# Nanobody variants against a Shewanella GIY-YIG domain-containing protein

Target, a GIY-YIG domain-containing protein from Shewanella: MTTSKKPAIVASAWFLYMVKCHNGHLYTGVTTDVSRRFAEHQAGGVKAAKFLKGKGPLTLVYQESQPDRSRALKREIAVKKLTRKQKLAMIASYENAQAKAT

Starting nanobody, numbered sequentially along the chain: EVQLVESGGGVVQPGGSLRLSCAASGFTISKHHMAWYRQAAGIERELIASIDVVGFADYVDSVKGRFTISRDNSENTMYLQMNSLRAEDTGLYYCARMAYTPYGYTYWGQGTLVTVSS

Predicted starting complex, target first:
Amino acid sequence: MTTSKKPAIVASAWFLYMVKCHNGHLYTGVTTDVSRRFAEHQAGGVKAAKFLKGKGPLTLVYQESQPDRSRALKREIAVKKLTRKQKLAMIASYENAQAKAT
Amino acid sequence: EVQLVESGGGVVQPGGSLRLSCAASGFTISKHHMAWYRQAAGIERELIASIDVVGFADYVDSVKGRFTISRDNSENTMYLQMNSLRAEDTGLYYCARMAYTPYGYTYWGQGTLVTVSS
């Protein structure tokens, strides 16, 4: 076997993620723990992003690993400048990859 | 099945250039976040360049301006153009299809060796 399938690299990992609001608007953020951060947004309290308050139900629609905070922040800036069509293409590729995961 | 095959490595003098290729099969390369890693002796693999589904490329500072990641979707192949090579660029270069989450999988090629020596 020339190609190997290995668990994702686990270290001081950072993530970029996207959340979809009930009205379809997309929010982009970065964090070290996507599940925790999404739960904070869903709860709607003081820890939730202002953009997302009152816009539930929320859906986590995208995430990707980044090697450190600096790379994640750079990526966040770049992704926020993308068009909606480009963000939807990222989401579609993520969803297809998740559907094929075993 | 997912396959990644690197080629183009070799021996080159400092200041020289090489172009690495990563031929992909079993998936469409343009629909995935792809990367090049390198591994020097005694060191863990280091992410050096990546390219996402919308074509955004990112690089580690040590290779910025010298290396260029690209892909040819019609050939389902990713490239790494390496210019102004230095001795510290010596290592085994891997093509990777990145996991989206820590619970997913990264797919690795077997690597292609780059040696920069005078």

All structures and binding outcomes here were predicted by a model, and experiments might show something different.

## Trial 1. Positions 52 and 107

Glutamine in place of both Asp52 and Tyr107 appeared highly detrimental to predicted binding relative to the starting nanobody, which remained the parent sequence. In CDR2, Asp52 had formed a salt bridge with Arg75 on a target helix. In CDR3, Tyr107 had rested against the target's Thr3 and Lys5. The variant could not be placed reliably, so its contacts were unknown, but losing either the charge or the ring could have been costly.

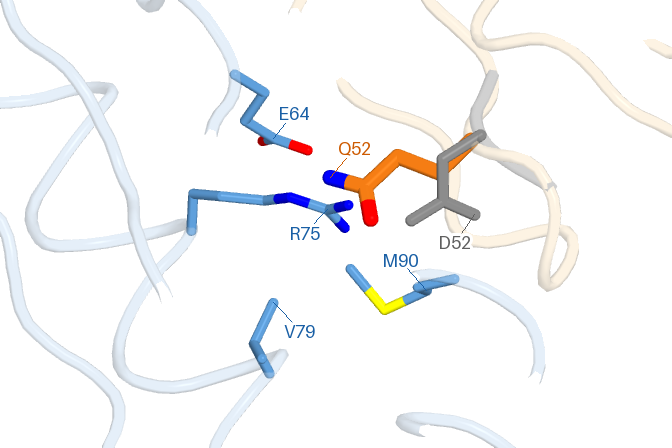
Glutamine in place of Asp52, overlaid on the parent's pose, with the old side chain gray, the new one orange and target residues Glu64, Arg75, Val79 and Met90 blue. Here and below, any dashes link polar atoms that lie close in one sampled model; the text goes by what most predictions agree on, which may be fewer bonds.

## Trial 2. Positions 52 and 104

Glutamine in place of Asp52, with tyrosine in place of Gly104, gave what was predicted to be a far worse binder. Again no dependable pose emerged. The charge that paired with target Arg75 was gone, and a bulky ring now occupied a position whose backbone had hydrogen-bonded to that of target Ala8. Suspicion fell on the mutation shared with trial 1, although neither trial isolated it.

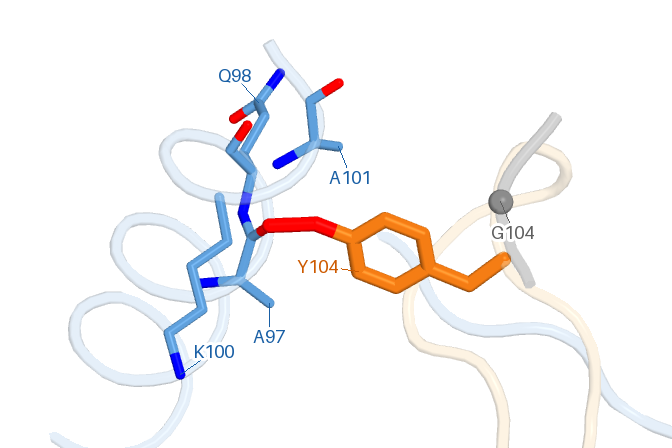
Tyrosine in place of Gly104, with target residues Ala97, Gln98, Lys100 and Ala101.

## Trial 3. Positions 54 and 107

The binder with phenylalanine in place of Val54 and threonine in place of Tyr107 was predicted to underperform the parent sequence. Val54 had nestled against the target's Leu82 and Gln86, where a phenyl ring may have been too large. Threonine, in turn, offered less surface than tyrosine to the target's Thr3 and Lys5. The modelled complex was too uncertain to confirm either explanation.

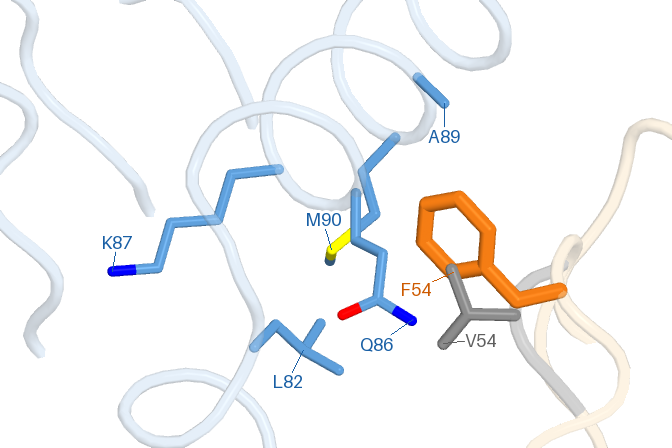
Phenylalanine in place of Val54, with target residues Leu82, Gln86, Ala89 and Met90.

## Trial 4. Positions 59 and 106

The variant with isoleucine in place of Tyr59 and lysine in place of Thr106 performed on par with the parent sequence in the model, and was not kept. Position 59 only grazed target Arg71 with either side chain. Thr106 had shared a backbone hydrogen bond with target Lys6, whereas Lys106 merely brushed target Pro7.

The binder shifted, giving up hydrogen bonds to the target's Thr3 and Ala8. Its His33 gained a hydrogen bond to target Glu64 and its Asp61 a salt bridge to target Lys74, which may have balanced the losses.

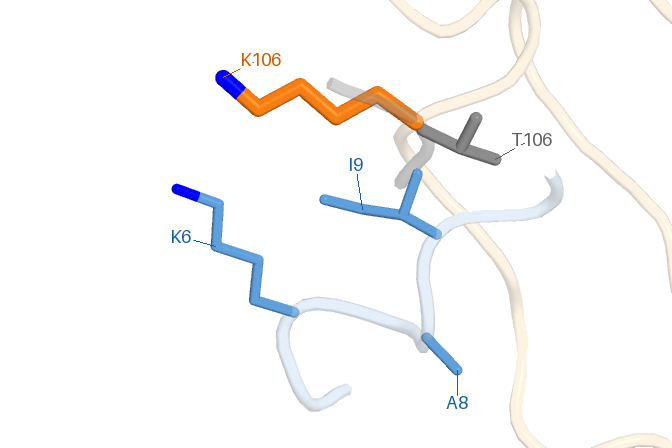
Lysine in place of Thr106, with target residues Lys6, Ala8 and Ile9.

## Trial 5. Positions 31 and 56

Serine in place of Lys31 and histidine in place of Phe56 together appeared highly beneficial to predicted binding, and both entered the parent sequence. Local contacts did not explain the gain. In CDR1, position 31 lost its backbone hydrogen bond to target Ser93. Phe56 had leaned on target Ala78, while His56 only skimmed that residue and the target's Arg75 and Leu82.

New hydrogen bonds formed elsewhere, from binder His33 to target Glu64, and from the backbones of binder Tyr59 and Ala99 to target Lys74 and Ser65, respectively. The smaller side chains may have let the loops settle more favorably, but neither mutation could be credited alone.

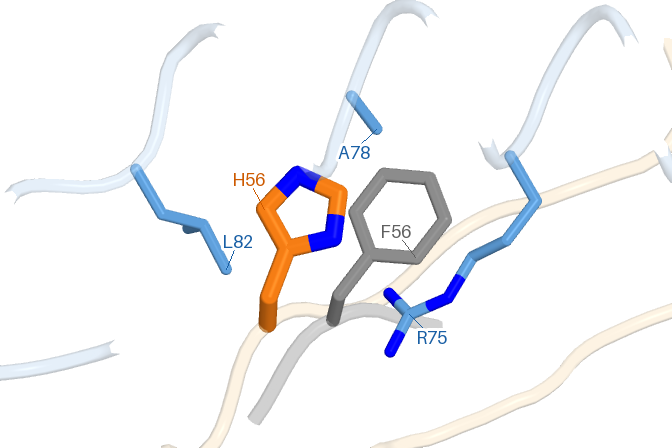
Histidine in place of Phe56, with target residues Arg75, Ala78 and Leu82.

## Trial 6. Position 105

Threonine in place of Tyr105 made for a worse binder in the prediction. The tyrosine had lain along Lys5, Lys6 and Pro7 of the target's N-terminal strand, where the lysine methylenes and proline ring offered a good surface for an aromatic face. Threonine kept no lasting contact, probably because it was too small to cover that stretch. The pose also moved, gaining some contacts but separating the binder's framework residue Leu47 from target Pro67.

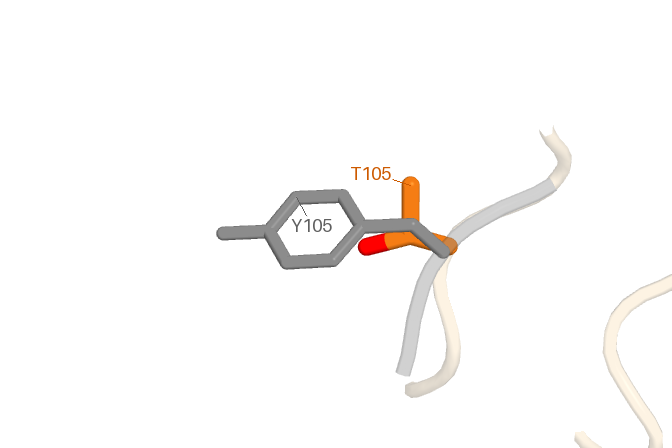
Threonine in place of Tyr105, with the parent overlaid on the new pose and no target residue near enough to draw.

## Trial 7. Positions 32 and 33

The binder with tyrosine in place of His32 and asparagine in place of His33 was predicted to outbind the parent sequence, and both mutations were carried forward. Tyr32 settled against target Ala97, which histidine had hardly reached. Asn33 preserved the hydrogen bond to target Glu64, a role well suited to an amide, while giving up the packing against target Arg75. Binder Tyr100 also gained contact with target Glu64. The longer reach of Tyr32 was a plausible cause, though the pair was never separated.

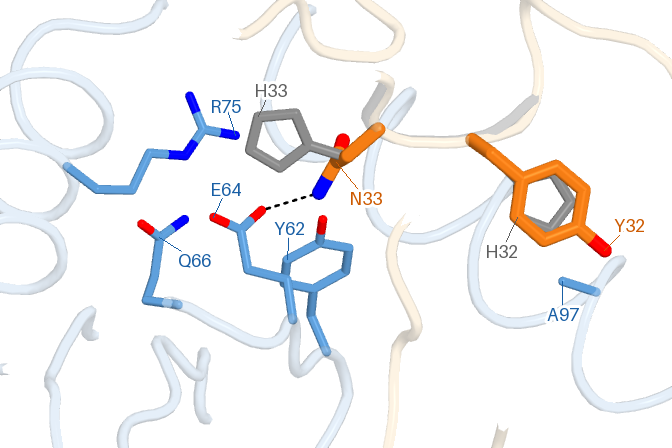
Asparagine in place of His33 and tyrosine in place of His32, with target residues Tyr62, Glu64, Arg75 and Ala97.

## Trial 8. Positions 32 and 56

Against the target, the variant with valine in place of Tyr32 and threonine in place of His56 was computed to perform worse than the parent sequence. Val32 lost the packing on target Ala97 and made only glancing contact with target Ser93. Position 56 stayed loosely engaged with either residue. The backbone bond between binder Ala99 and target Ser65 also disappeared. The contacts pointed more toward the missing ring at position 32, without proving it responsible.

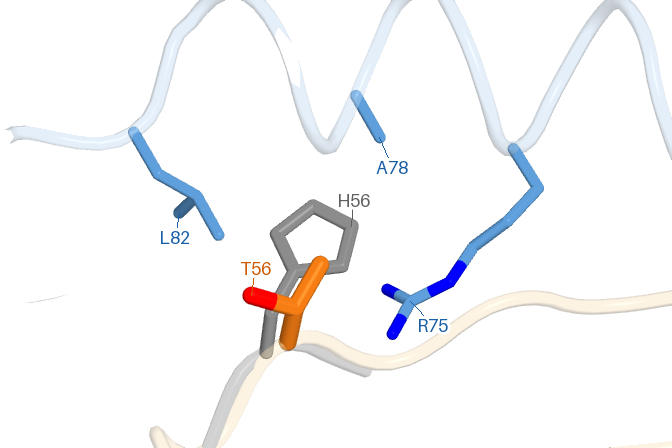
Threonine in place of His56, with target residues Arg75, Ala78 and Leu82.

## Trial 9. Position 52

Glutamine in place of Asp52, this time alone, appeared strongly detrimental to modelled binding. Gln52 still lay against target Arg75, but a neutral amide could not maintain the salt bridge. Nearby, binder Val53 lost contact with target Met90, and binder Tyr59 lost its backbone bond to target Lys74. The charge pair probably helped seat CDR2 as a whole, and its removal may also have accounted for much of the decline in trials 1 and 2.

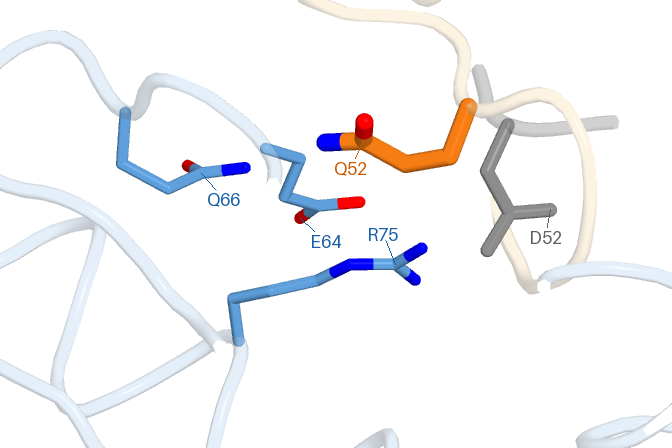
Glutamine in place of Asp52, with target residues Glu64, Gln66 and Arg75.

## Trial 10. Positions 56 and 105

Leucine in place of His56, with proline in place of Tyr105, yielded a binder expected to be weaker. Leu56 made hydrophobic contact with the target's Ala78 and Leu82, but Pro105 retained none of the tyrosine's hold on target Lys5, Lys6 and Pro7. Proline also restricts the backbone, an awkward property in a segment paired with a strand. As in trial 6, the loss of the aromatic ring was the likelier cause.

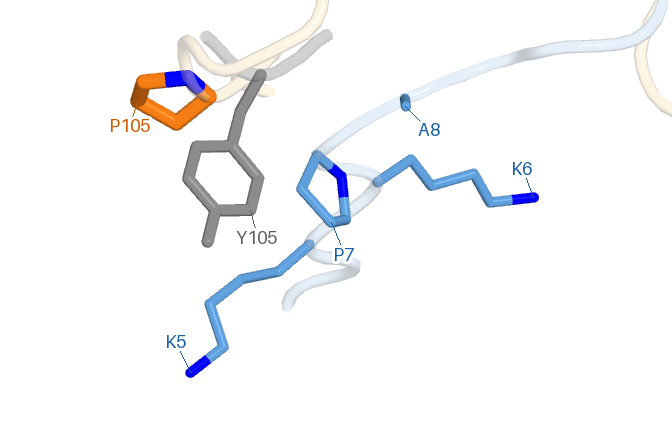
Proline in place of Tyr105, with target residues Lys5, Lys6, Pro7 and Ala8.

## Trial 11. Positions 102 and 105

The binder with tryptophan in place of Pro102 and aspartate in place of Tyr105 fell short of the parent sequence in predicted binding. Trp102 met target Phe15, as proline had. Asp105 formed a salt bridge with target Lys5 but no longer covered target Lys6 and Pro7, and the flanking binder residues Gly104 and Thr106 lost their backbone bonds to the target. The new charge pair apparently did not make up for the loosened strand pairing, which either mutation might have caused.

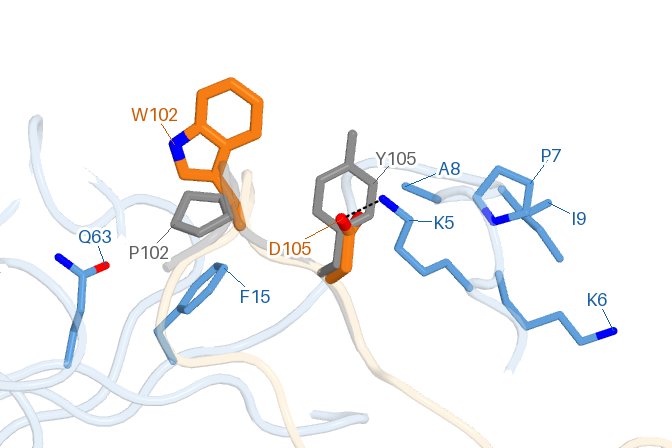
Aspartate in place of Tyr105 and tryptophan in place of Pro102, with target residues Lys5 through Ile9, Phe15 and Gln63.

## Trial 12. Position 105

With phenylalanine in place of Tyr105, predicted performance was level with the parent sequence, which stayed unchanged. Phenylalanine covered the target's Lys5, Lys6 and Pro7 just as tyrosine had. Set beside the threonine, proline and aspartate variants, this suggested that the aromatic ring did the work and that the hydroxyl was dispensable.

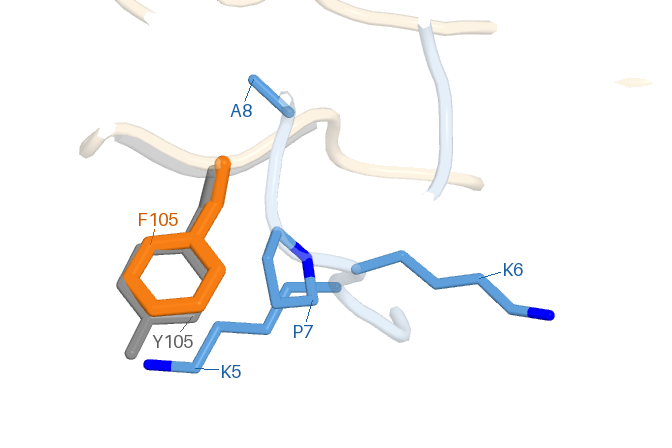
Phenylalanine in place of Tyr105, with target residues Lys5, Lys6, Pro7 and Ala8.

## Trial 13. Positions 53 and 59

Arginine in place of Val53 and tryptophan in place of Tyr59 appeared very damaging to computed binding. Valine had fitted against the target's Met90 and Ser93. Arginine left that methionine, reached the target's Tyr62 and Tyr94, and hydrogen-bonded to the Ser93 backbone. Meanwhile binder Tyr100 lost its packing on target Tyr62 and Glu64. Because Trp59 kept the backbone bond to target Lys74, the likelier problem was a long, charged side chain intruding where Tyr100 had sat.

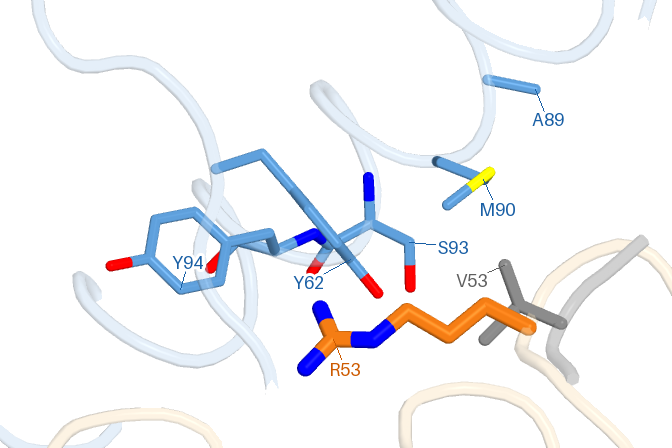
Arginine in place of Val53, with target residues Tyr62, Met90, Ser93 and Tyr94.

## Trial 14. Position 98

Glutamine in place of the binder's Met98 produced a far worse binder, according to the model. Direct contacts explained little, since methionine had only brushed target Ser65 and glutamine had no consistent partner. Farther away, target Lys74 lost its salt bridge with binder Asp58 and its hydrogen bond with binder Tyr59. Met98 may have supported the binding loops from within the nanobody, in a way that a polar amide could not.

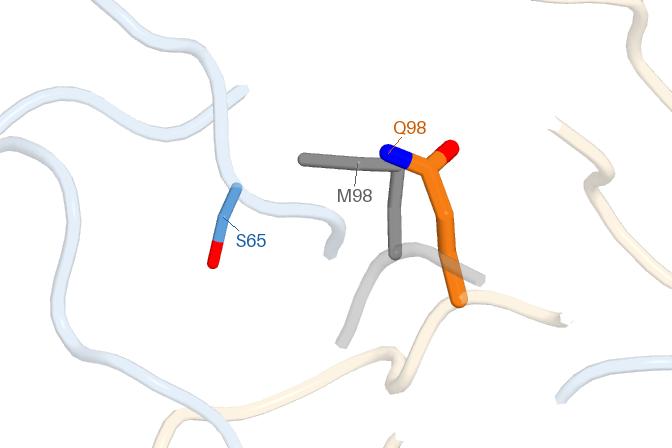
Glutamine in place of Met98, with target residue Ser65.

## Trial 15. Position 53

The binder with glutamate in place of Val53 was predicted to trail the parent sequence by a wide margin. Glu53 gained a hydrogen bond to target Tyr62, but abandoned target Met90 and brought a negative charge close to target Glu64. That glutamate in turn lost its contacts with binder Asn33 and Tyr100. Repulsion probably contributed, although the arginine variant's similar fate suggested a broader preference for a compact, nonpolar residue here.

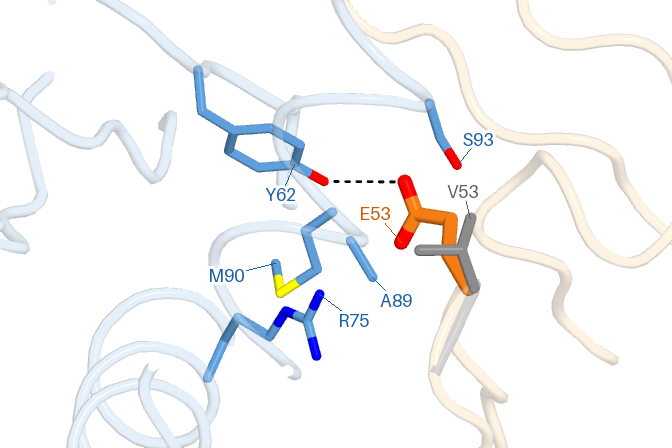
Glutamate in place of Val53, with target residues Tyr62, Arg75, Met90 and Ser93.

## Trial 16. Positions 56 and 100

Against the target, the variant with arginine in place of His56 and tryptophan in place of Tyr100 did worse than the parent sequence in the prediction. Arg56 packed more closely on target Ala78. Trp100 stayed among the target's Tyr62, Tyr94 and Ala97, exchanging contact with target Glu64 for Ser93. These modest changes did not clearly explain the result. The larger indole may have fitted less well, or arginine may have been unwelcome beside an already basic helix.

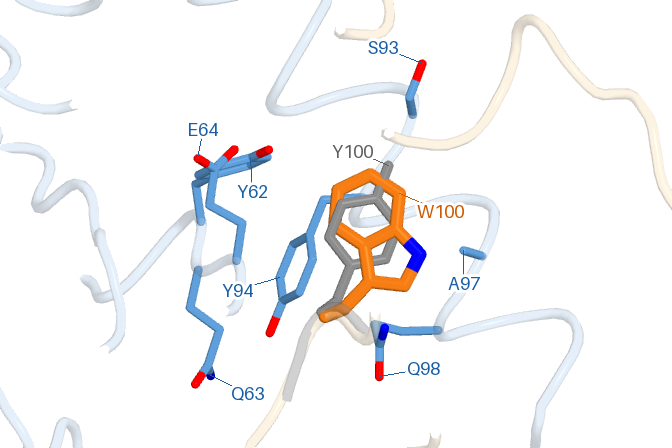
Tryptophan in place of Tyr100, with target residues Tyr62, Glu64, Ser93, Tyr94 and Ala97.

## Trial 17. Position 104

Glutamate in place of Gly104 appeared beneficial to predicted binding and joined the parent sequence. The backbone bond to target Ala8 survived, and the new side chain hydrogen-bonded to target Gln98. One residue thus linked the target's N-terminal segment to its C-terminal helix, which probably steadied CDR3. In keeping with that, binder Tyr100 gained a backbone bond to target Ser65, and binder Trp108 came to rest on target Ala11.

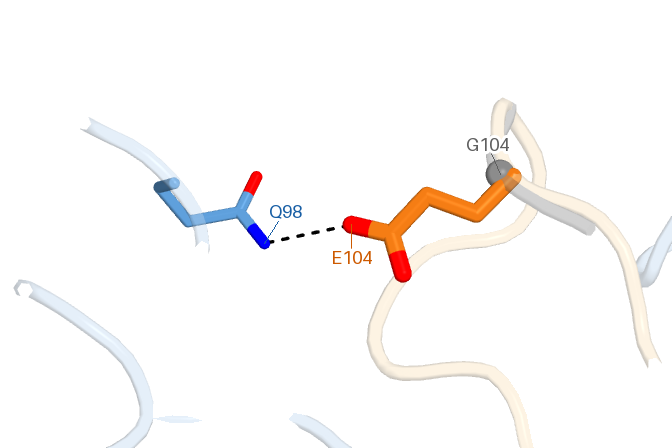
Glutamate in place of Gly104, with target residue Gln98.

## Trial 18. Positions 101 and 107

Proline in place of Thr101, with phenylalanine in place of Tyr107, gave a poorer binder in the model. Thr101 had lain against the target's Gln63 and Tyr94. Pro101 met the target's Phe15, Gln63 and Glu64 and made backbone hydrogen bonds to its Tyr94 and Gln98, but binder Ala99 lost its bonding to target Ser65. Phe107 slipped off the target's Thr3 and Lys5 and only grazed its Ser4. Either a reshaped loop or the missing hydroxyl could have outweighed the new contacts.

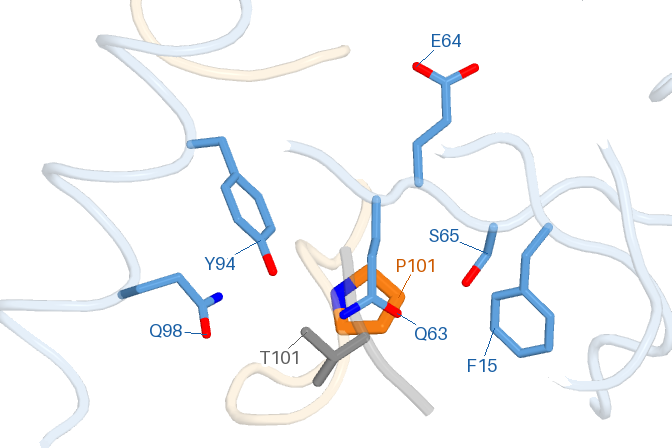
Proline in place of Thr101, with target residues Phe15, Gln63, Glu64, Ser65, Tyr94 and Gln98.

## Trial 19. Positions 105 and 106

The binder with phenylalanine in place of Tyr105 and glutamine in place of Thr106 roughly matched the parent sequence in predicted binding, and was not kept. Phe105 again preserved the packing along target Lys5, Lys6 and Pro7. Gln106 retained the backbone bond to target Lys6, adding contact with target Ala11 and a hydrogen bond to target Ser12. The additions brought no evident benefit, perhaps because ordering a flexible side chain offset them.

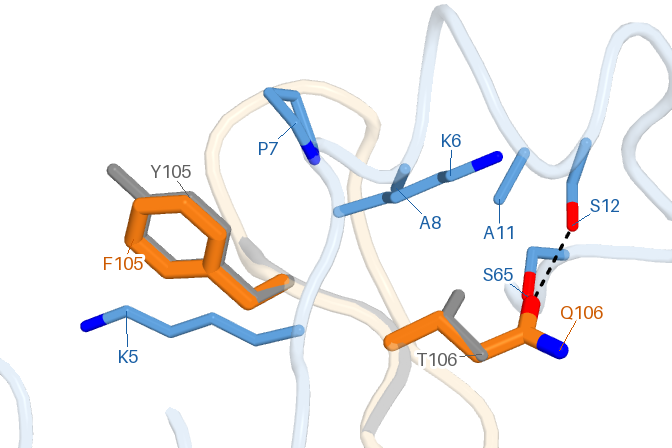
Glutamine in place of Thr106 and phenylalanine in place of Tyr105, with target residues Lys5 through Ala8, Ala11 and Ser12.

## The best design and what the predictions favored

The variant from trial 17 ranked highest overall: EVQLVESGGGVVQPGGSLRLSCAASGFTISSYNMAWYRQAAGIERELIASIDVVGHADYVDSVKGRFTISRDNSENTMYLQMNSLRAEDTGLYYCARMAYTPYEYTYWGQGTLVTVSS

It carried serine in place of Lys31, tyrosine in place of His32, asparagine in place of His33, histidine in place of Phe56 and glutamate in place of Gly104. It was predicted to bind far better than the starting nanobody, and its interface was modelled with confidence.

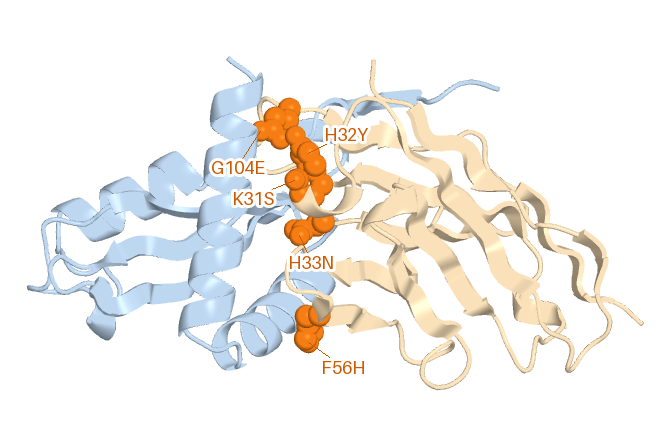
The whole final complex, with the target pale blue, the binder pale orange and the side chains that differ from the start as orange spheres.

In CDR2, the predictions favored acidic residues facing the target's basic helix. Asp52 paired with target Arg75 and had direct support from a single mutation, while Asp58, never varied, paired with target Arg71 and Lys74. Compact nonpolar side chains seemed to suit binder positions 53 and 54, near target Met90. Ser31 and His56 were favored as a pair, as were an aromatic Tyr32 on target Ala97 and a hydrogen-bonding Asn33 at target Glu64.

In CDR3, the predictions favored backbone pairing: binder residues 99 and 100 with target Ser65, and binder residues 104 and 106, followed by framework Trp108, with target Ala8, Lys6 and Ser4. Position 105 called for an aromatic ring, either tyrosine or phenylalanine, and position 104 benefited from a glutamate reaching target Gln98. Binder Met98 mattered despite its scant contact. Tyrosine remained the safest choice at positions 100 and 107, although both were changed only alongside other mutations.

The predictions argued against neutralizing Asp52, placing a long charged residue at position 53, making position 98 polar or removing the aromatic ring at position 105. An added salt bridge or hydrogen bond was a poor guide to predicted binding when the surrounding packing or backbone pairing was lost with it.